Designing a minibinder against a Listeria DUF2247 family protein

The target is a DUF2247 family protein from Listeria, possibly just one domain of it: MNTLKIKIPLKFLLTSVNVTWDDIIFGVKNEYLVSLSVSEYAMYLLEKNDEDLQDEIINLAWGDKNDIDDYIYNYLRKSNVNTETVKDKFLYVLLKLVWENKNDYTDPLEVIEDLYADLGYPSEIDHLVRHMPMKHKDMGSIELNVAEMYKDWEAFLMKKSKKYL

The starting design is a minibinder of 85 residues: GPSVEEAFEIAEELRGVLSPDAFADLMRSVNISKSHYRKQKAEAGSGEAKAAVDEKMIRPLTALMTRALKAANTPEGEVYLKILQ

In silico complex, binder last:
Amino acid sequence: MNTLKIKIPLKFLLTSVNVTWDDIIFGVKNEYLVSLSVSEYAMYLLEKNDEDLQDEIINLAWGDKNDIDDYIYNYLRKSNVNTETVKDKFLYVLLKLVWENKNDYTDPLEVIEDLYADLGYPSEIDHLVRHMPMKHKDMGSIELNVAEMYKDWEAFLMKKSKKYL
Amino acid sequence: GPSVEEAFEIAEELRGVLSPDAFADLMRSVNISKSHYRKQKAEAGSGEAKAAVDEKMIRPLTALMTRALKAANTPEGEVYLKILQ
Repeated sequence: MNTLKIKIPLKFLLTSVNVTWDDIIFGVKNEYLVSLSVSEYAMYLLEKNDEDLQDEIINLAWGDKNDIDDYIYNYLRKSNVNTETVKDKFLYVLLKLVWENKNDYTDPLEVIEDLYADLGYPSEIDHLVRHMPMKHKDMGSIELNVAEMYKDWEAFLMKKSKKYL
Repeated sequence: GPSVEEAFEIAEELRGVLSPDAFADLMRSVNISKSHYRKQKAEAGSGEAKAAVDEKMIRPLTALMTRALKAANTPEGEVYLKILQ
């Protein structure tokens, strides 16, 4: 599911999209978030101080592994978190995270190909993983194709950022 | 800001600041946190691990008391809000 073993810092997720418990549980289930993110999200809600919280949620803030594991288990028994809404958020966040750290990768476009497969071949980014018809025989065409793909990647992120403002 | 032990002492002092119901609600959560704190401190193998437990625990304790004090909205509570910062 997470071929690259990318871990999203919870703060990065919180500042990128509107986060719900579905998103947190999906992220932990698919190993995009560490399980302690459950505790940190409960802590975030506690510090936000704009709504009443149930005792169960408050107790997650203590970071007890058994409480975290029980909450995840019970949540998944009652809810399907593998929804298009949740996957769309993670597609955006993962592409944004790789974009901001693209200098850490030998080939950032290959990372997109792995994310595409891991997230079930989302049609929204088909154009970020396609090969050009002229292939690799023309050095000018190859360089132009790569430049166009980076431009398309940035454009995708700009479009999605407006959706999640 | 206070240490974890100072935060537990402050929580007890809020009996005189909060309504009886608000104080009971706060102390239910605080007593659970004492149990977790003692367990995690006992399991910590180094001074650094013990200090990490303290830093981890002070955040939710401070947040719980801050929420209760803001809801009470009294002059006495404002003194404690400053201490908790």

The site on the target combines the hydrophobic Met43, Leu46, Leu53, Ile58 and Trp62 with the polar Asn49 and Asn59 and the acidic Glu47, Glu51, Asp55 and Asp64. Most of it is helical, with some contributions from loops, and the binder meets it with its second and third helices. The structures here are all computer models, and every effect on binding is predicted from them rather than measured. Each trial mutates the best design so far, which we call the template.

1. Is mutating the binder's alanine 63 to serine expected to enhance or reduce affinity? Result: it is expected to reduce it greatly. Ala63, on helix 3, rests against the target's Leu46, and with serine the model cannot place the binder reliably. Serine adds only a hydroxyl, but a hydroxyl pressed against a leucine probably gives up water without finding a new partner.

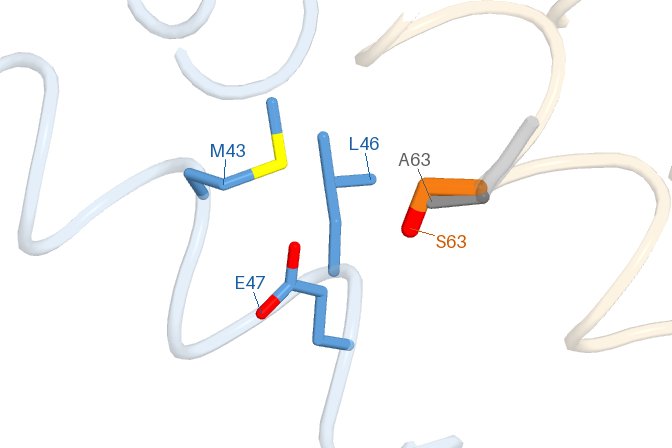
Alanine 63 to serine near the target's Met43, Leu46 and Glu47, with the old side chain gray, the new one orange and target residues blue. Throughout, dashed lines are the polar contacts of just the one model drawn; the description keeps to bonds found in a majority of the models.

2. Does arginine 67 to threonine leave predicted binding better or worse than the template's? Result: far worse. From helix 3, Arg67 hydrogen-bonds to the backbone of the target's Leu46 and Glu51 and lies against Leu46 and Asn49. The variant has no dependable binding mode. Threonine is presumably too short to reach those backbone oxygens, and it lacks arginine's fan of hydrogen-bond donors.

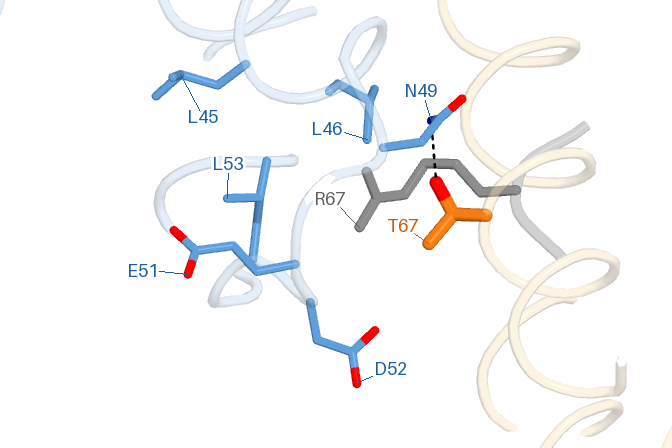
Arginine 67 to threonine, with the target's Leu46, Asn49 and Glu51 among the residues drawn.

3. What is the predicted effect of phenylalanine 8 to leucine on binding? Result: neutral. The position is on the binder's first helix, and neither side chain makes lasting contact with the target. Trading one hydrophobic residue for another away from the interface seems to matter little, and we keep the template.

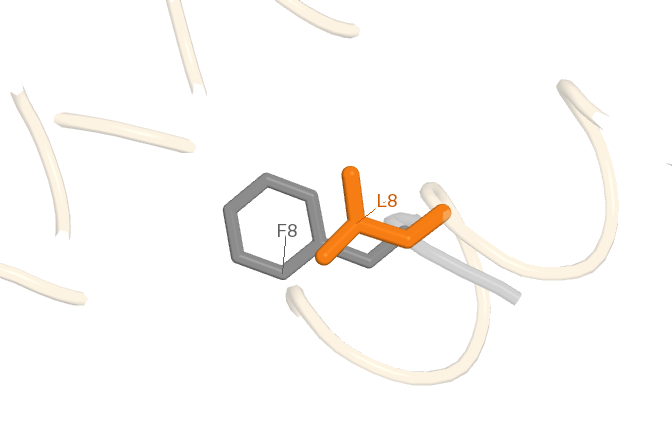
Phenylalanine 8 to leucine, with no target residue near enough to draw.

4. Can you tell whether leucine 64 to asparagine improves or worsens modelled binding? Result: it worsens it. Leu64, on helix 3, nestles among the target's Leu46, Ile58 and Trp62, whereas the asparagine variant yields no trustworthy complex. The side chains are similar in size, so the likely trouble is a polar amide in oily surroundings.

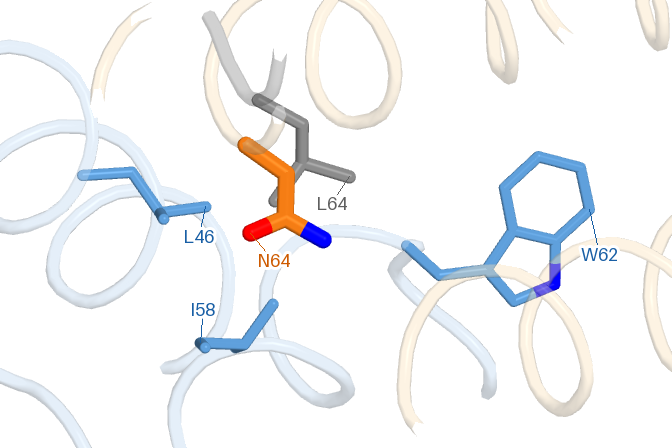
Leucine 64 to asparagine beside the target's Leu46, Ile58 and Trp62.

5. What is the computed net effect on binding when the template takes lysine 70 to leucine? Result: a large net loss. Lys70, further along helix 3, only grazes the target's Asn49, yet with leucine the binder's placement becomes uncertain. So light a contact does not explain the loss. Perhaps positive charge helps near this acidic surface.

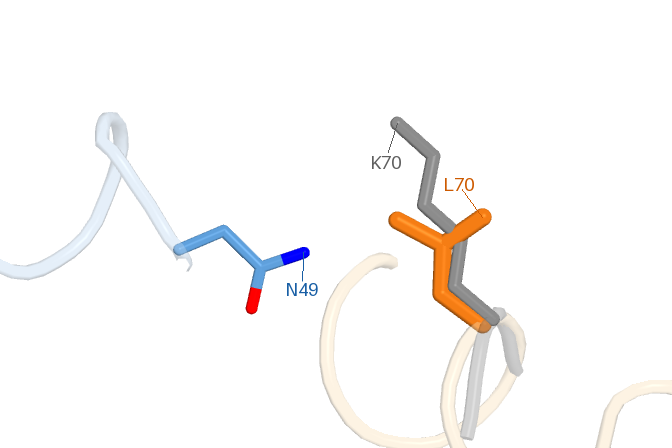
Lysine 70 to leucine near the target's Asn49, with the variant laid onto the template's pose.

6. Is the pair glutamine 40 to tyrosine and arginine 67 to lysine expected to raise or lower affinity? Result: it is expected to lower it sharply. Gln40, on helix 2, only brushes the target's Trp62, while Arg67 makes the backbone hydrogen bonds we saw earlier. The model finds no convincing arrangement for the variant. Lysine keeps the charge but may not bridge those backbone groups, which would fit the threonine result. The bulky tyrosine could also be responsible.

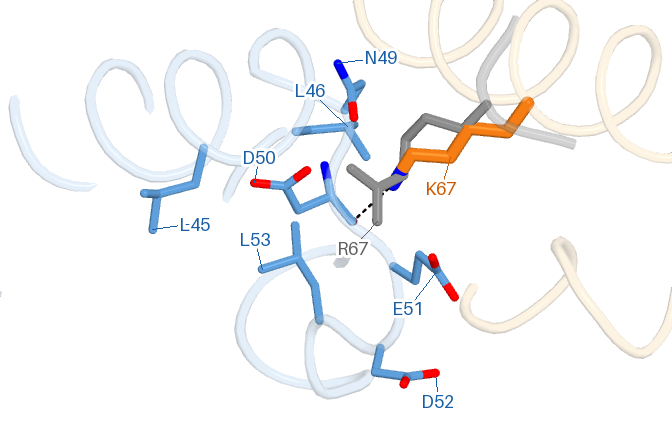
Arginine 67 to lysine, with target residues including Leu46, Asn49 and Glu51.

7. Does arginine 59 to lysine make predicted binding better or worse? Result: worse. Arg59, on helix 3, lies against the target's Met43 and forms a salt bridge with Glu47. With lysine, no reliable docking emerges. The charge is unchanged, so arginine's longer reach and flat guanidinium group probably matter too.

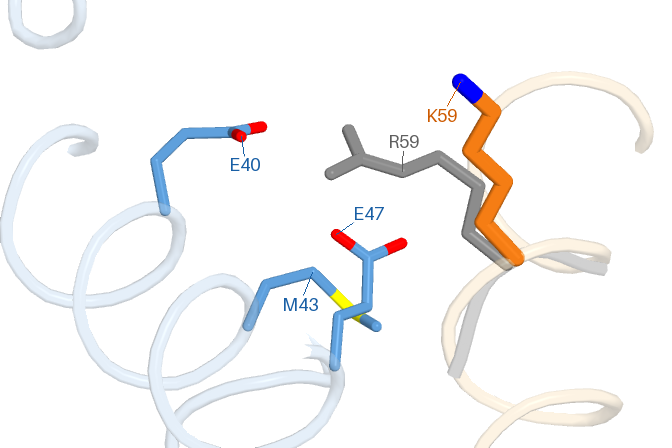
Arginine 59 to lysine near the target's Glu40, Met43 and Glu47, with the variant laid onto the template's pose.

8. How do serine 29 to glycine and arginine 59 to leucine together affect predicted binding? Result: negatively. Ser29, on helix 2, sits at the fringe of the target's Ile58 and Trp62, and Arg59 pairs with Glu47. The variant's position on the target is unresolved. Leucine cannot form the salt bridge and glycine tends to loosen a helix, so either could contribute.

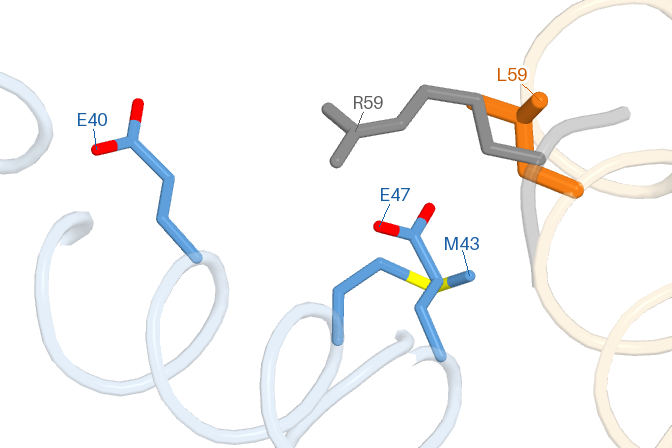
Arginine 59 to leucine beside the target's Glu40, Met43 and Glu47.

9. Do methionine 57 to lysine and proline 60 to glutamate improve or worsen modelled binding? Result: they worsen it greatly. Both original residues, on helix 3, lean on the target's Trp62, and Pro60 also meets Met43. The model cannot settle on a complex for the variant. Putting charges on this hydrophobic patch is plausibly costly, although we cannot divide the blame.

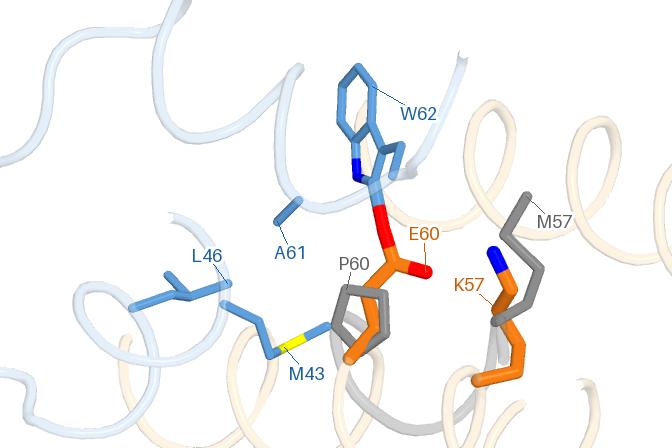
Methionine 57 to lysine and proline 60 to glutamate near the target's Met43, Leu46, Ala61 and Trp62.

10. What net change in binding is predicted for isoleucine 32 to alanine? Result: a large net gain. Ile32, on helix 2, presses against the target's Asn59, which alanine scarcely reaches. Reduced contact does not by itself explain the gain. The branched side chain may have been crowding a polar neighbor in this particular arrangement, and alanine also favors helices. This variant becomes the template.

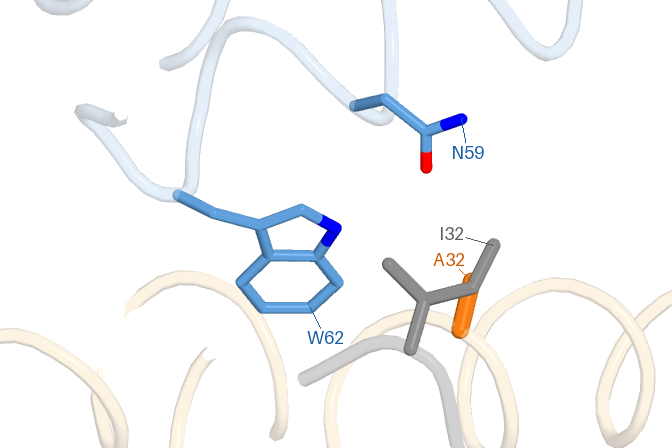
Isoleucine 32 to alanine beside the target's Asn59 and Trp62.

11. Is proline 60 to isoleucine expected to enhance or reduce affinity? Result: it is expected to enhance it. Isoleucine keeps proline's contacts with the target's Met43 and Trp62 and adds Leu46. On the binder's second helix, Ser33 gains a hydrogen bond to Trp62, His36 gains one to Asn59, and Tyr37 settles against Trp62. In exchange, the binder's His36 leaves Asp64, Leu61 leaves Trp62 and Leu64 leaves Leu46. A larger nonpolar side chain probably fills the patch better, and removing proline may also regularize helix 3. We carry Ile60 forward with Ala32.

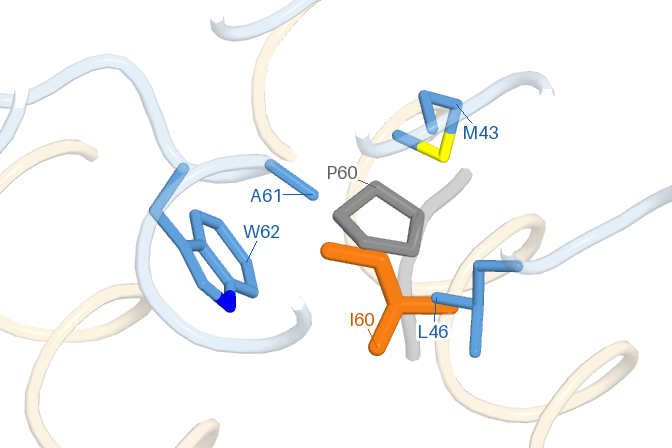
Proline 60 to isoleucine among the target's Met43, Leu46, Ala61 and Trp62.

12. With lysine 56 to asparagine and arginine 59 to lysine, is predicted binding better or worse? Result: far worse. On helix 3, Asn56 still touches the target's Trp62 but lacks the hydrogen bond that Lys56 made to its backbone. Lys59 loses Met43 and the salt bridge, remaining only at the edge of Glu47. The binder also loses hydrogen bonds from His36 to Asn59 and from Arg67 to the Leu46 backbone, along with Ala63's contact with Glu47. Both replacements are shorter and may simply fall short of their partners. This agrees with trial 7, though Asn56 may share the cost.

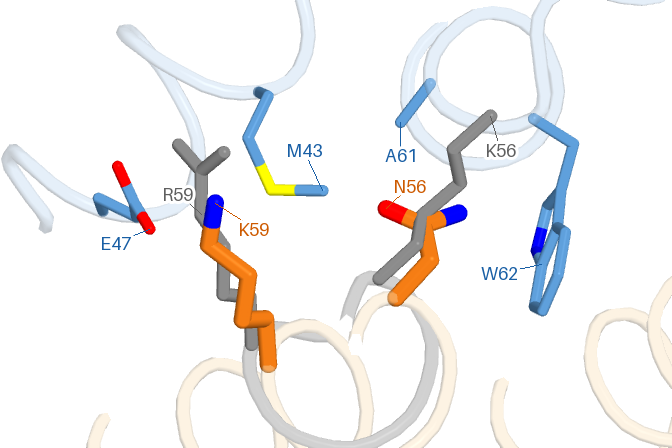
Lysine 56 to asparagine and arginine 59 to lysine near the target's Met43, Glu47, Ala61 and Trp62.

13. What is the computed effect of glutamine 40 to valine on binding? Result: neutral. In this template, Gln40 lies against the target's Trp62 and hydrogen-bonds to its backbone, and valine keeps only the nonpolar contact. The binder's Lys56 moves its hydrogen bond from the backbone of Trp62 to that of Ala61 and picks up Met43. Its Ser29 gains a hydrogen bond to Asp55, while His36 loses the one to Asn59. These exchanges appear to cancel, and Gln40 stays.

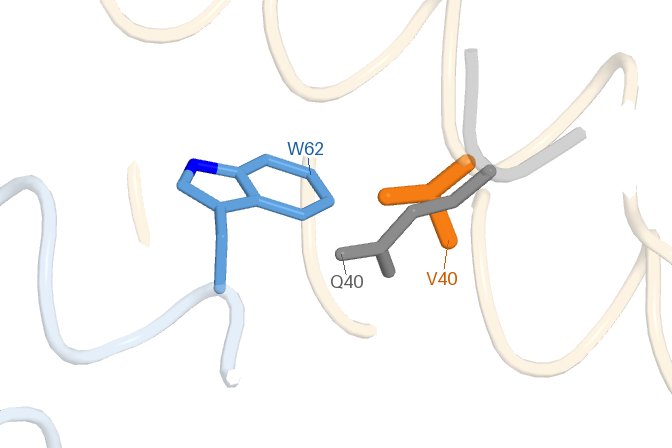
Glutamine 40 to valine beside the target's Trp62.

14. Can you tell whether serine 29 to histidine with alanine 32 to isoleucine improves or worsens predicted binding? Result: the pair improves it. Ser29 only skims the target's Asp55 and Ile58, whereas histidine lays its ring against Leu53 and Ile58. The restored Ile32 now rests on Asp55 instead of Asn59, and the binder's Arg59 fits more closely against Glu47. Why accept the isoleucine removed in trial 10? With His29 and Ile60 present it has a different neighbor, so its cost may depend on how the helix sits. Neither mutation can be credited alone, and both enter the template.

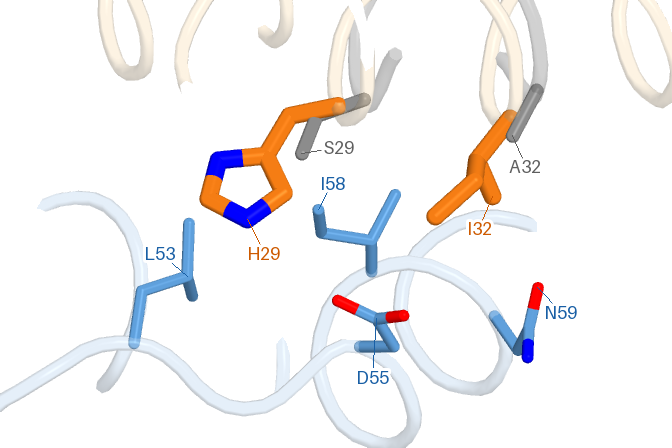
Serine 29 to histidine and alanine 32 to isoleucine near the target's Leu53, Asp55, Ile58 and Asn59.

15. What is the predicted net effect on binding of valine 53 to phenylalanine plus arginine 59 to tyrosine? Result: a large net loss. At binder position 53, on helix 3, either side chain makes only glancing contact with the target's Trp62. Tyr59 still lies against Met43 and Glu47, but a hydrogen bond replaces the salt bridge. The binder's Lys56 gains a hydrogen bond to the Ala61 backbone, while Lys39 loses its salt bridge with Asp64, Gln40 its packing with Trp62, and Ala63 its contact with Glu47. Weaker charge pairing is a plausible cause, though the phenylalanine may contribute.

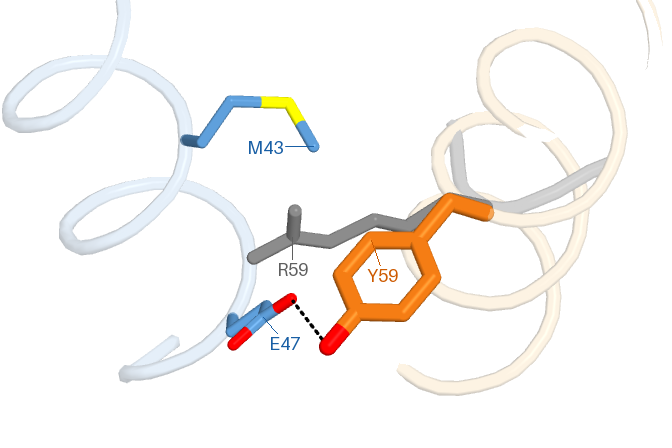
Arginine 59 to tyrosine beside the target's Met43 and Glu47.

The best design overall comes from trial 14 and differs from the start only by serine 29 to histidine and proline 60 to isoleucine. Its interface is modelled with confidence, and it is predicted to bind far better than the starting design.

Its sequence is: GPSVEEAFEIAEELRGVLSPDAFADLMRHVNISKSHYRKQKAEAGSGEAKAAVDEKMIRILTALMTRALKAANTPEGEVYLKILQ

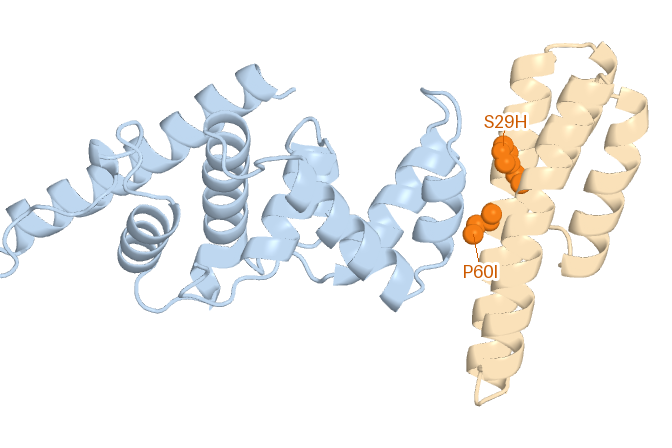
The whole final complex, with the target pale blue, the binder pale orange and the side chains that differ from the start as orange spheres.

So what does this target want from a binder? The predictions favor a nonpolar face on helix 3, with isoleucine at 60 against the target's Met43, Leu46 and Trp62, alanine at 63 against Leu46, and leucine at 64 against Ile58. The binder's Ser33, His36, Tyr37, Gln40, Lys56 and Met57 gather around Trp62 as well, though position 40 also accepts valine.

Around that core, the predictions favor long, positively charged side chains: Arg59 for the target's Glu47, Arg67 for the backbone of Leu45, Leu46 and Glu51, and lysine at 70. The binder's Arg28 and Lys39 add salt bridges to Asp55 and Asp64, but were never varied. On helix 2, His29 with Ile32 is favored as a pair, while alanine was preferred at 32 in the starting design. The models argue against putting polar or charged groups into the hydrophobic patch, and against replacing Arg59 or Arg67, even with lysine.